User: The target is an SRPBCC domain-containing protein from Thalassotalea: MEQSFTSSFCIAAKPASIYSALTLDICKWWTENATCACKIGDLLSVHFENNTHWVMTVAEATPCHSLVWHVTEAFHDLTSLAQKDEWLGTNIIWQLEEQKNATKVTVTHNGLVPSLYCYQVCQSGWQHYLASLQAYLESGQGNPYH

The starting design is an antibody Fv, numbered sequentially along each chain: VH: EVQLVESGGGLVQPGKSLKLSCEASGFDFSKYLMHWVRQAPGRGLESVAYIRSGGIRTKYADAVKGRFTVSRDNAKNLLFLQMNILKSEDTAMYYCARDQPGFGYWGQGTMVTVSS VL: DIQMTQSPSSLPASLGDRVTINCQASQDVYALLNWYQQKPGKAPKLLIYYANLLADGVPSRFSGSGSGRDSSFTISSLESEDIGSYYCQQDFNLALTFGPGTKLEIK

In silico complex, binder last:
């Protein structure tokens, strides 16, 4: 049984600031070509070069605590990928746990497993953009895709 | 309008094979994950198989692994289920369903009866 | 596999009653849970997705709630056309599993 991608790290910010970055400020840390969502049932989208994009529906939202995105549209426009839609039907689960002087952020991409064609590229992408999220929240300047 | 129409069911002897088809219309079939779901008479719903939109990645219920093969032809808007080595416990109504938040669209089903 | 259970398995009720059906998952599925109605001889019909959102065209007397392992489905005032079987289904992973169903009968 394969393990889904997960990453856990602390950001020197309050849960409310992190939740705001996930619901209102995706363009500051992930991609400048994005739309945001905060209400259950609403759509958010992230777009990259060429036709690469993902659309997620907010499936669960507990402000400042947790957020679940269900991937409802996916196209990863890389010629090296035999399947370009592997995020489709997967879930991105954010969990925020307040610590003394930081917030522990855990993201689990349920369904992003090593057997997927896109796993290595997407693992690297997550590592880059989670670092961007932390930089945005701690310094005010992220590194989103332009 | 979205439509899913199954065909290919019938009466078949144990150990034989049968191929089901589902014809999709009213949406861009190539963009969606598709599922086969079955229901034995008087019983509940059971997921059988799914296939990703690109047609390469598939998953099967344990009860049918090695015997059933799901495939799709995106150019013709067709979903298939090849059922080999059929057993009496495979007797069921077979539905195709489109994967969205929930299964919002189902076919009418096609009945498969496996009996000597 | 995520196992799903439902209670009760059979539910006789009178017109106008408030009816509640419960669903449990073997692990946390968050709010990724759907509810279906199946009338005799028909394909299932999606009623509720993401635990509490009504599918298009579904009457407001139907509702859902819950998260994690436990969820429920409610009909606020039972009508005669509500006869049938009701299934919960986890939407947490692509190996989608259904509850065993609840047969709703009107007395």
């Amino acid at each position: 049984m394969e393990q889904s991608f997960t990453s856990s790290f602390c950001i020197a910010a309050k849960p409310a600031s992190i939740y705001s970055a996930l619901t209102l400020d995706i363009c500051k840390w992930w991609t400048e070509n994005a739309t945001c969502a905060c209400k259950i049932g609403d759509l958010l989208s992230v777009h990259f070069e060429n036709n690469t994009h993902w659309v997620m529906t907010v499936a669960e939202a507990t402000p400042c605590h947790s957020l679940v995105w269900h991937v409802t549209e996916a196209f990863h426009d890389l010629t090296s990928l035999a399947q370009k839609d592997e995020w489709l039907g997967t879930n991105i689960i954010w969990q925020l746990e307040e610590q003394k002087n930081a917030t522990k952020v855990t993201v689990t991409h349920n369904g992003l497993v090593p057997s997927l064609y896109c796993y290595q590229v997407c693992q690297s992408g997550w590592q880059h953009y989670l670092a961007s999220l932390q930089a945005y929240l701690e310094s005010g300047q992220g590194n989103p895709y332009h | 309008e979205v439509q899913l129409v199954e065909s290919g069911g019938g009466l078949v002897q144990p150990g034989k094979s049968l191929k089901l088809s589902c014809e999709a219309s009213g949406f861009d079939f190539s963009k969606y994950l598709m599922h086969w779901v079955r229901q034995a008479p008087g019983r509940g719903l059971e997921s059988v198989a799914y296939i990703r939109s690109g047609g390469i990645r598939t998953k099967y219920a344990d009860a049918v692994k090695g015997r059933f093969t799901v495939s799709r032809d995106n150019a013709k808007n067709l979903l298939f289920l090849q059922m080999n080595i059929l057993k009496s416990e495979d007797t069921a109504m077979y539905y195709c369903a489109r994967d969205q938040p929930g299964f919002g669209y189902w076919g009418q089903g096609t009945m498969v009866t496996v009996s000597s | 596999d995520i196992q799903m259970t439902q209670s009760p398995s059979s539910l006789p009720a009178s017109l106008g009653d408030r009816v509640t059906i419960n669903c449990q998952a073997s692990q946390d599925v968050y709010a990724l849970l759907n509810w279906y109605q199946q009338k005799p001889g028909k394909a299932p019909k999606l009623l509720i997705y993401y635990a509490n959102l009504l599918a298009d065209g579904v009457p407001s007397r139907f509702s859902g709630s819950g998260s994690g392992r436990d969820s429920s489905f409610t009909i606020s005032s039972l009508e005669s056309e509500d006869i049938g079987s009701y299934y919960c289904q986890q939407d947490f992973n692509l190996a989608l599993t259904f509850g065993p169903g609840t047969k709703l009968e009107i007395k």

How does it sit on the target?

Reply: All the structures and binding effects described here are computed predictions, not laboratory measurements. The light chain lies across the target's strands, with light Y30, L32 and Y50 covering a surface that includes target A59, H70, N91 and I93. Heavy CDR-H2 meets the loops around target D85 and Y117, while CDR-H3 reaches target T72.

User: The first step is light F92L. This CDR-L3 phenylalanine touches target I93 and N110, and its backbone hydrogen-bonds to target N91 and N110. Does predicted binding improve?

Reply: Yes, it improves, and this becomes the parent sequence, on which the next mutation is made. Leucine keeps the backbone bonds but gives up target I93, while the light D91 backbone gains a hydrogen bond to target N91. A smaller side chain may let the loop settle better.

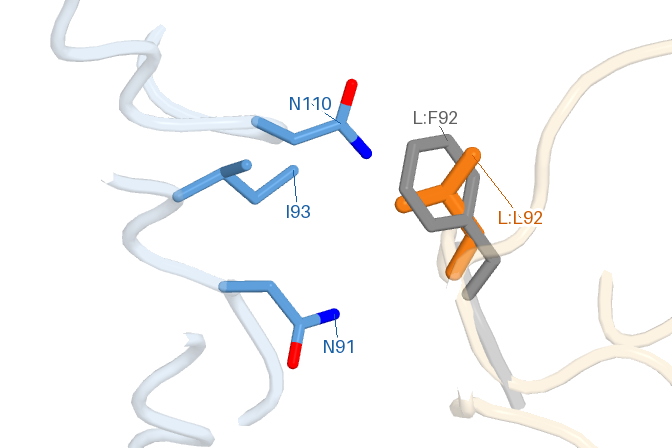
Light F92L beside target N91, I93 and N110, with the old side chain gray, the new one orange and target residues blue. The close-ups each come from a single predicted structure, whose polar contacts are dashed; the description keeps to bonds found in a majority of the models.

User: Heavy P101, in CDR-H3, now has no consistent target contact. How would P101R change engagement?

Reply: It strengthens predicted engagement and is kept. Arginine lies against target T57 and T72, probably because its long side chain spans a gap that proline cannot.

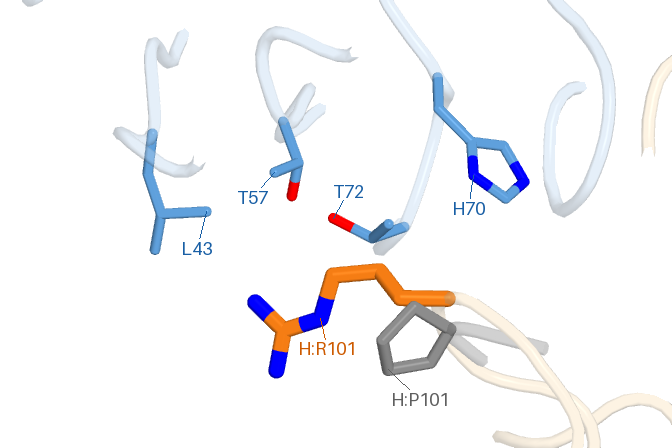
Heavy P101R with target L43, T57, H70 and T72.

User: Light Y30, in CDR-L1, rests on target V68 and I93. Does Y30F strengthen the hold?

Reply: No, modelled binding gets much weaker, so tyrosine stays. The variant cannot be placed reliably on the target. The missing hydroxyl seems important, though the contacts do not show why.

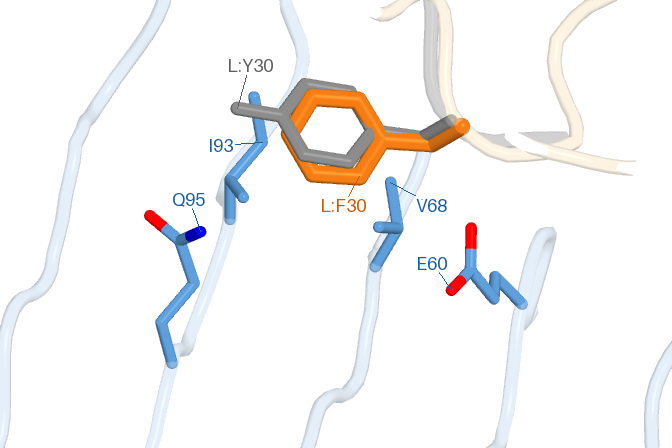
Light Y30F with target E60, V68, I93 and Q95.

User: Heavy Q100, in CDR-H3, only grazes target T72. Would Q100L make binding worse or better?

Reply: Better, by prediction, and it joins the parent sequence. Leucine takes over target T72 from heavy R101, which gains a hydrogen bond to target T57. A nonpolar side chain plausibly suits the threonine's methyl group.

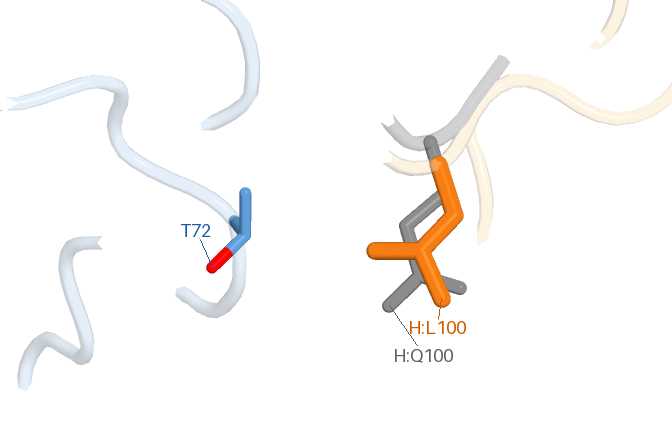
Heavy Q100L with target T72.

User: The next step combines heavy R101P, heavy G102S and light L53K. The arginine bonds to target T57, the neighboring glycine has no stable contact, and the CDR-L2 leucine touches target I40. Would this variant lose grip?

Reply: Yes, its grip is expected to loosen, and none of these is kept. Proline loses target T57 and only brushes target H70, serine finds no lasting partner, and lysine still touches target I40. Losing arginine is a plausible cause, but the mutations are not separated here.

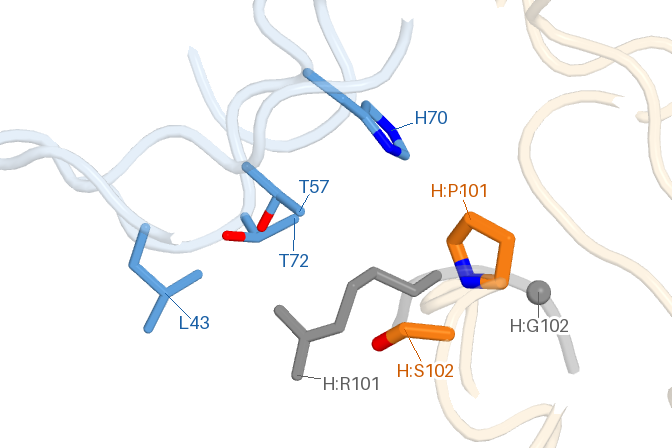
Heavy R101P and G102S with target L43, T57, H70 and T72.

User: Is heavy R101S alone, replacing that same arginine on target T57, tolerated without loss of affinity?

Reply: No, predicted affinity falls sharply, so arginine remains. Serine merely skims target H70 and T72, the bond to target T57 disappears, and heavy L100 moves from target T72 to L88. This supports the idea that the position needs reach.

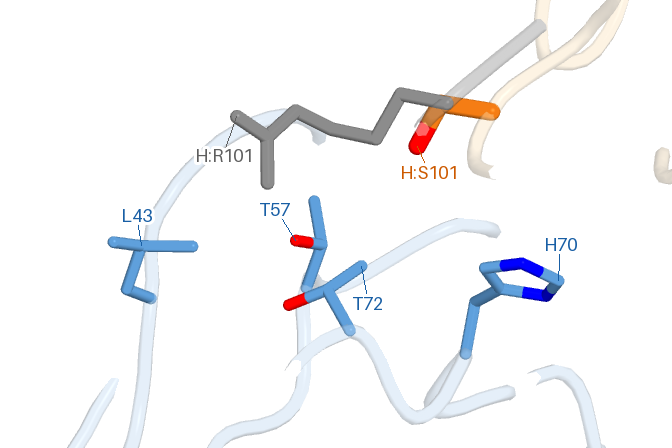
Heavy R101S with target L43, T57, H70 and T72.

User: Light L92 sits against target N110, with backbone bonds to target N91 and N110. Does L92I improve on the parent sequence?

Reply: No, computed binding declines steeply, and leucine stays. Isoleucine touches target I93 and keeps the bond to target N91, but both it and light N93 lose their bonds to target N110. Branching next to the backbone may disturb the loop's fit.

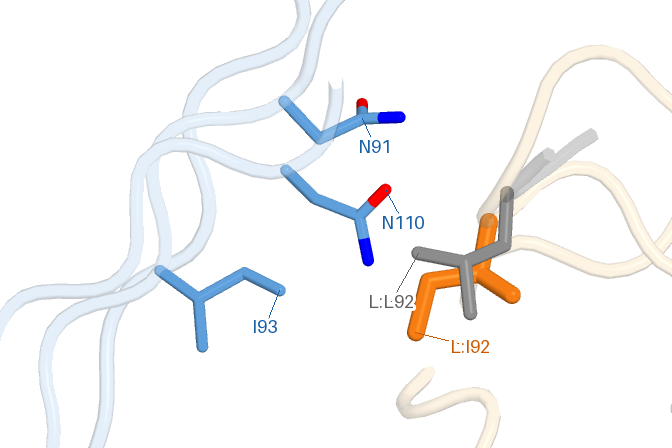
Light L92I with target N91, I93 and N110.

User: Light Y50, in CDR-L2, covers target I40, T57, V58, A59 and H70 and hydrogen-bonds to that histidine. What would Y50N do to engagement?

Reply: It greatly weakens predicted engagement and is dropped. No dependable bound arrangement emerges. Asparagine is probably too small to replace the ring's broad contact with the strands.

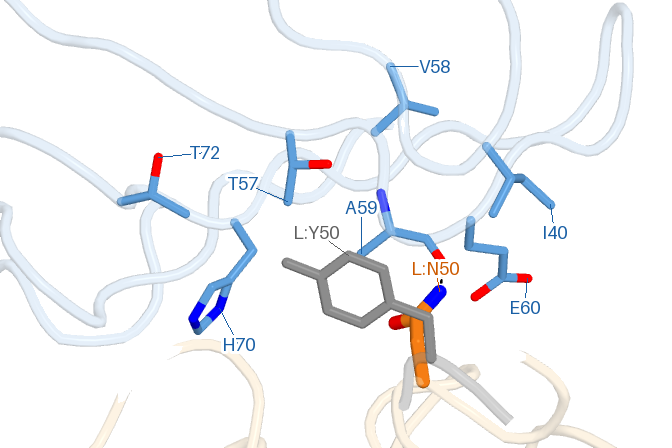
Light Y50N with target residues including I40, T57, A59 and H70.

User: Heavy G54, in CDR-H2, bonds through its backbone to target Q83 and D85. Does G54A strengthen the hold?

Reply: Yes, modelled binding strengthens, and alanine is carried forward. It loses those bonds and only lightly meets target A82 and Q83, but heavy R52 gains contact with target Q83 and E86. The benefit may be indirect, since alanine's own contacts do not explain it.

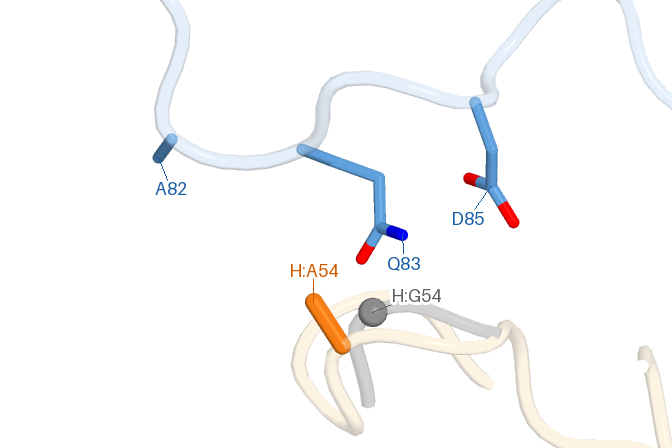
Heavy G54A with target A82, Q83 and D85.

User: Now take heavy L33I, heavy R52N and light D91S together. The CDR-H1 leucine touches target L88. The arginine lies against target Q83 and E86 and bonds to the backbone of target D85 and L88. The CDR-L3 aspartate grazes target H70 and N91. Worse or better?

Reply: Binding is predicted to be better, and all three enter the parent sequence. Isoleucine keeps target L88, asparagine hydrogen-bonds to target Q83, and serine hardly reaches target N91. Heavy A54 and I56 also close against target Q83, although heavy R57 loses its salt bridge to target E86. A closer fit around target Q83 may help, but no single mutation can be credited.

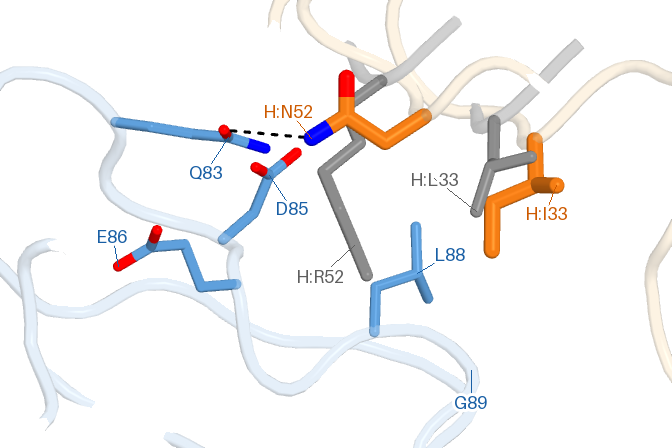
Heavy R52N and L33I with target Q83, D85, E86, L88 and G89.

User: Heavy S53 bonds to target D85, light A31 touches target E60 and bonds to it through the backbone, and light N52 brushes target I40. Would heavy S53T, light A31G and light N52Q together lose grip?

Reply: No, the predicted grip tightens, and all are kept. In CDR-H2, threonine bonds to target Q83 as well as D85. In CDR-L2, glutamine settles against target I40, while the CDR-L1 glycine largely lets go of target E60. The gains may outweigh that loss, though each mutation's share is unknown.

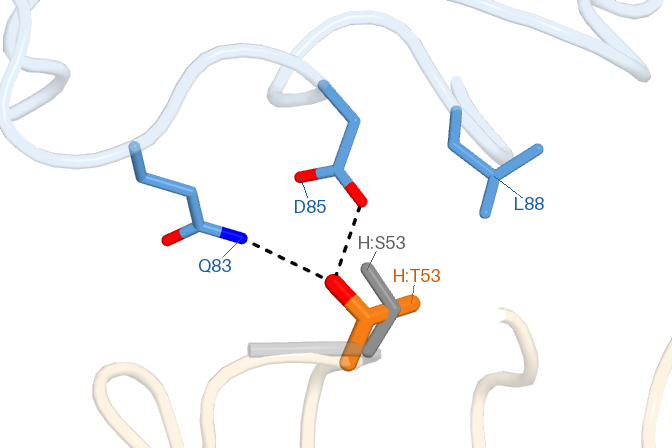
Heavy S53T with target Q83, D85 and L88.

User: Heavy Y32, in CDR-H1, makes no persistent target contact. Is Y32H tolerated?

Reply: Yes, with predicted affinity about unchanged, and the parent sequence stays as it is. Histidine finds no regular partner either, which likely explains the indifference.

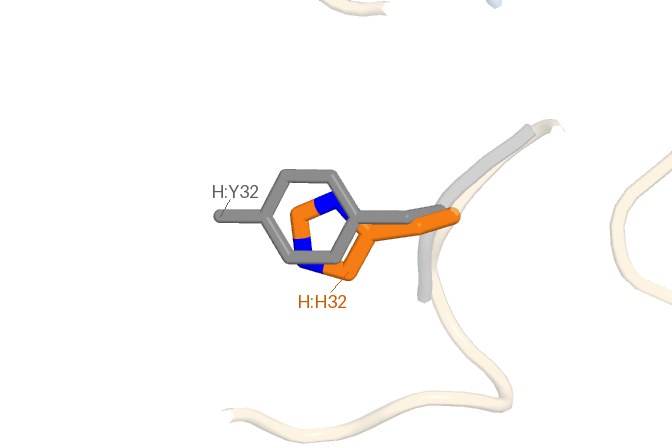
Heavy Y32H, with no target residue near enough to draw.

User: Heavy I56, in CDR-H2, leans on target Y117. Does I56S improve binding over the parent sequence?

Reply: No, computed binding is on a par, so isoleucine stays. Serine trades that contact for a hydrogen bond to target Q83, perhaps an even exchange.

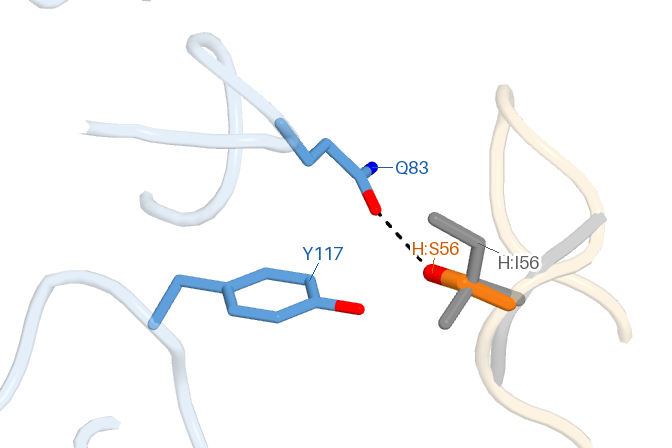
Heavy I56S with target Q83 and Y117.

User: Light L32, in CDR-L1, presses against target N91. How would L32S change engagement?

Reply: It weakens modelled engagement severely and is not kept. Serine scarcely reaches target N91, the antibody shifts, and light Y50 loses target I40 and V58. Leucine's bulk may brace the light chain on the strands.

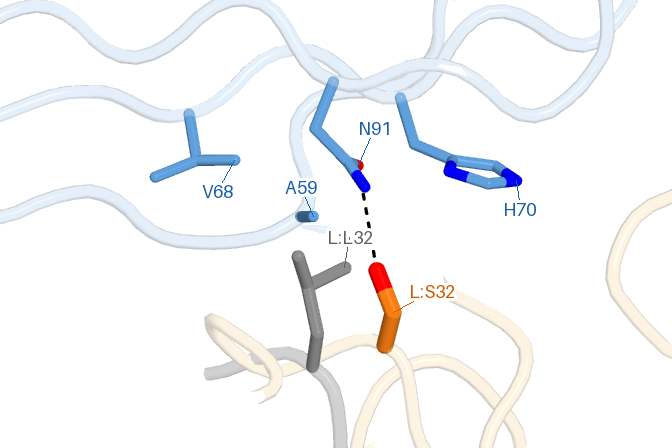
Light L32S with target A59, V68, H70 and N91.

User: Which design comes out best overall?

Reply: The one carrying heavy L33I, R52N, S53T, G54A, Q100L and P101R with light A31G, N52Q, D91S and F92L. It is predicted to bind far better than the start, with a confidently modelled interface.

Its sequence is: VH: EVQLVESGGGLVQPGKSLKLSCEASGFDFSKYIMHWVRQAPGRGLESVAYINTAGIRTKYADAVKGRFTVSRDNAKNLLFLQMNILKSEDTAMYYCARDLRGFGYWGQGTMVTVSS VL: DIQMTQSPSSLPASLGDRVTINCQASQDVYGLLNWYQQKPGKAPKLLIYYAQLLADGVPSRFSGSGSGRDSSFTISSLESEDIGSYYCQQSLNLALTFGPGTKLEIK

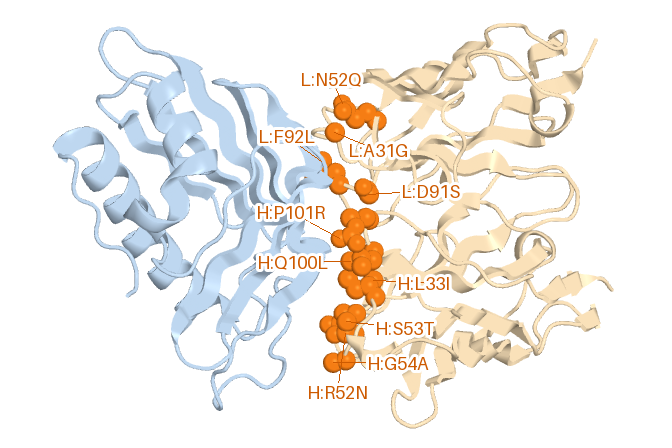
The whole final complex, with the target pale blue, the binder pale orange and side chains that differ from the start as orange spheres.

User: What does this target want from a binder?

Reply: On the strands, the predictions favor tyrosine at light 30 against target I93, tyrosine at light 50 across target T57, A59 and H70, and leucine's bulk at light 32. They prefer leucine at light 92, beside the bond from light N93 to target N110. In CDR-H3, they favor nonpolar heavy L100 on target T72 and long heavy R101 reaching target T57.

At the loops, they favor compact polar heavy N52 and T53 bonding around target Q83 and D85, though both arrive alongside other mutations, with alanine at heavy 54. Heavy I33 covers target L88, and heavy R57 ends up with a salt bridge to target E2 and a hydrogen bond to target S115. Heavy 32 tolerates histidine, and heavy 56 serine.

The predictions argue against removing the hydroxyl from light Y30, putting small polar residues at light 32, light 50 or heavy 101, and placing isoleucine at light 92.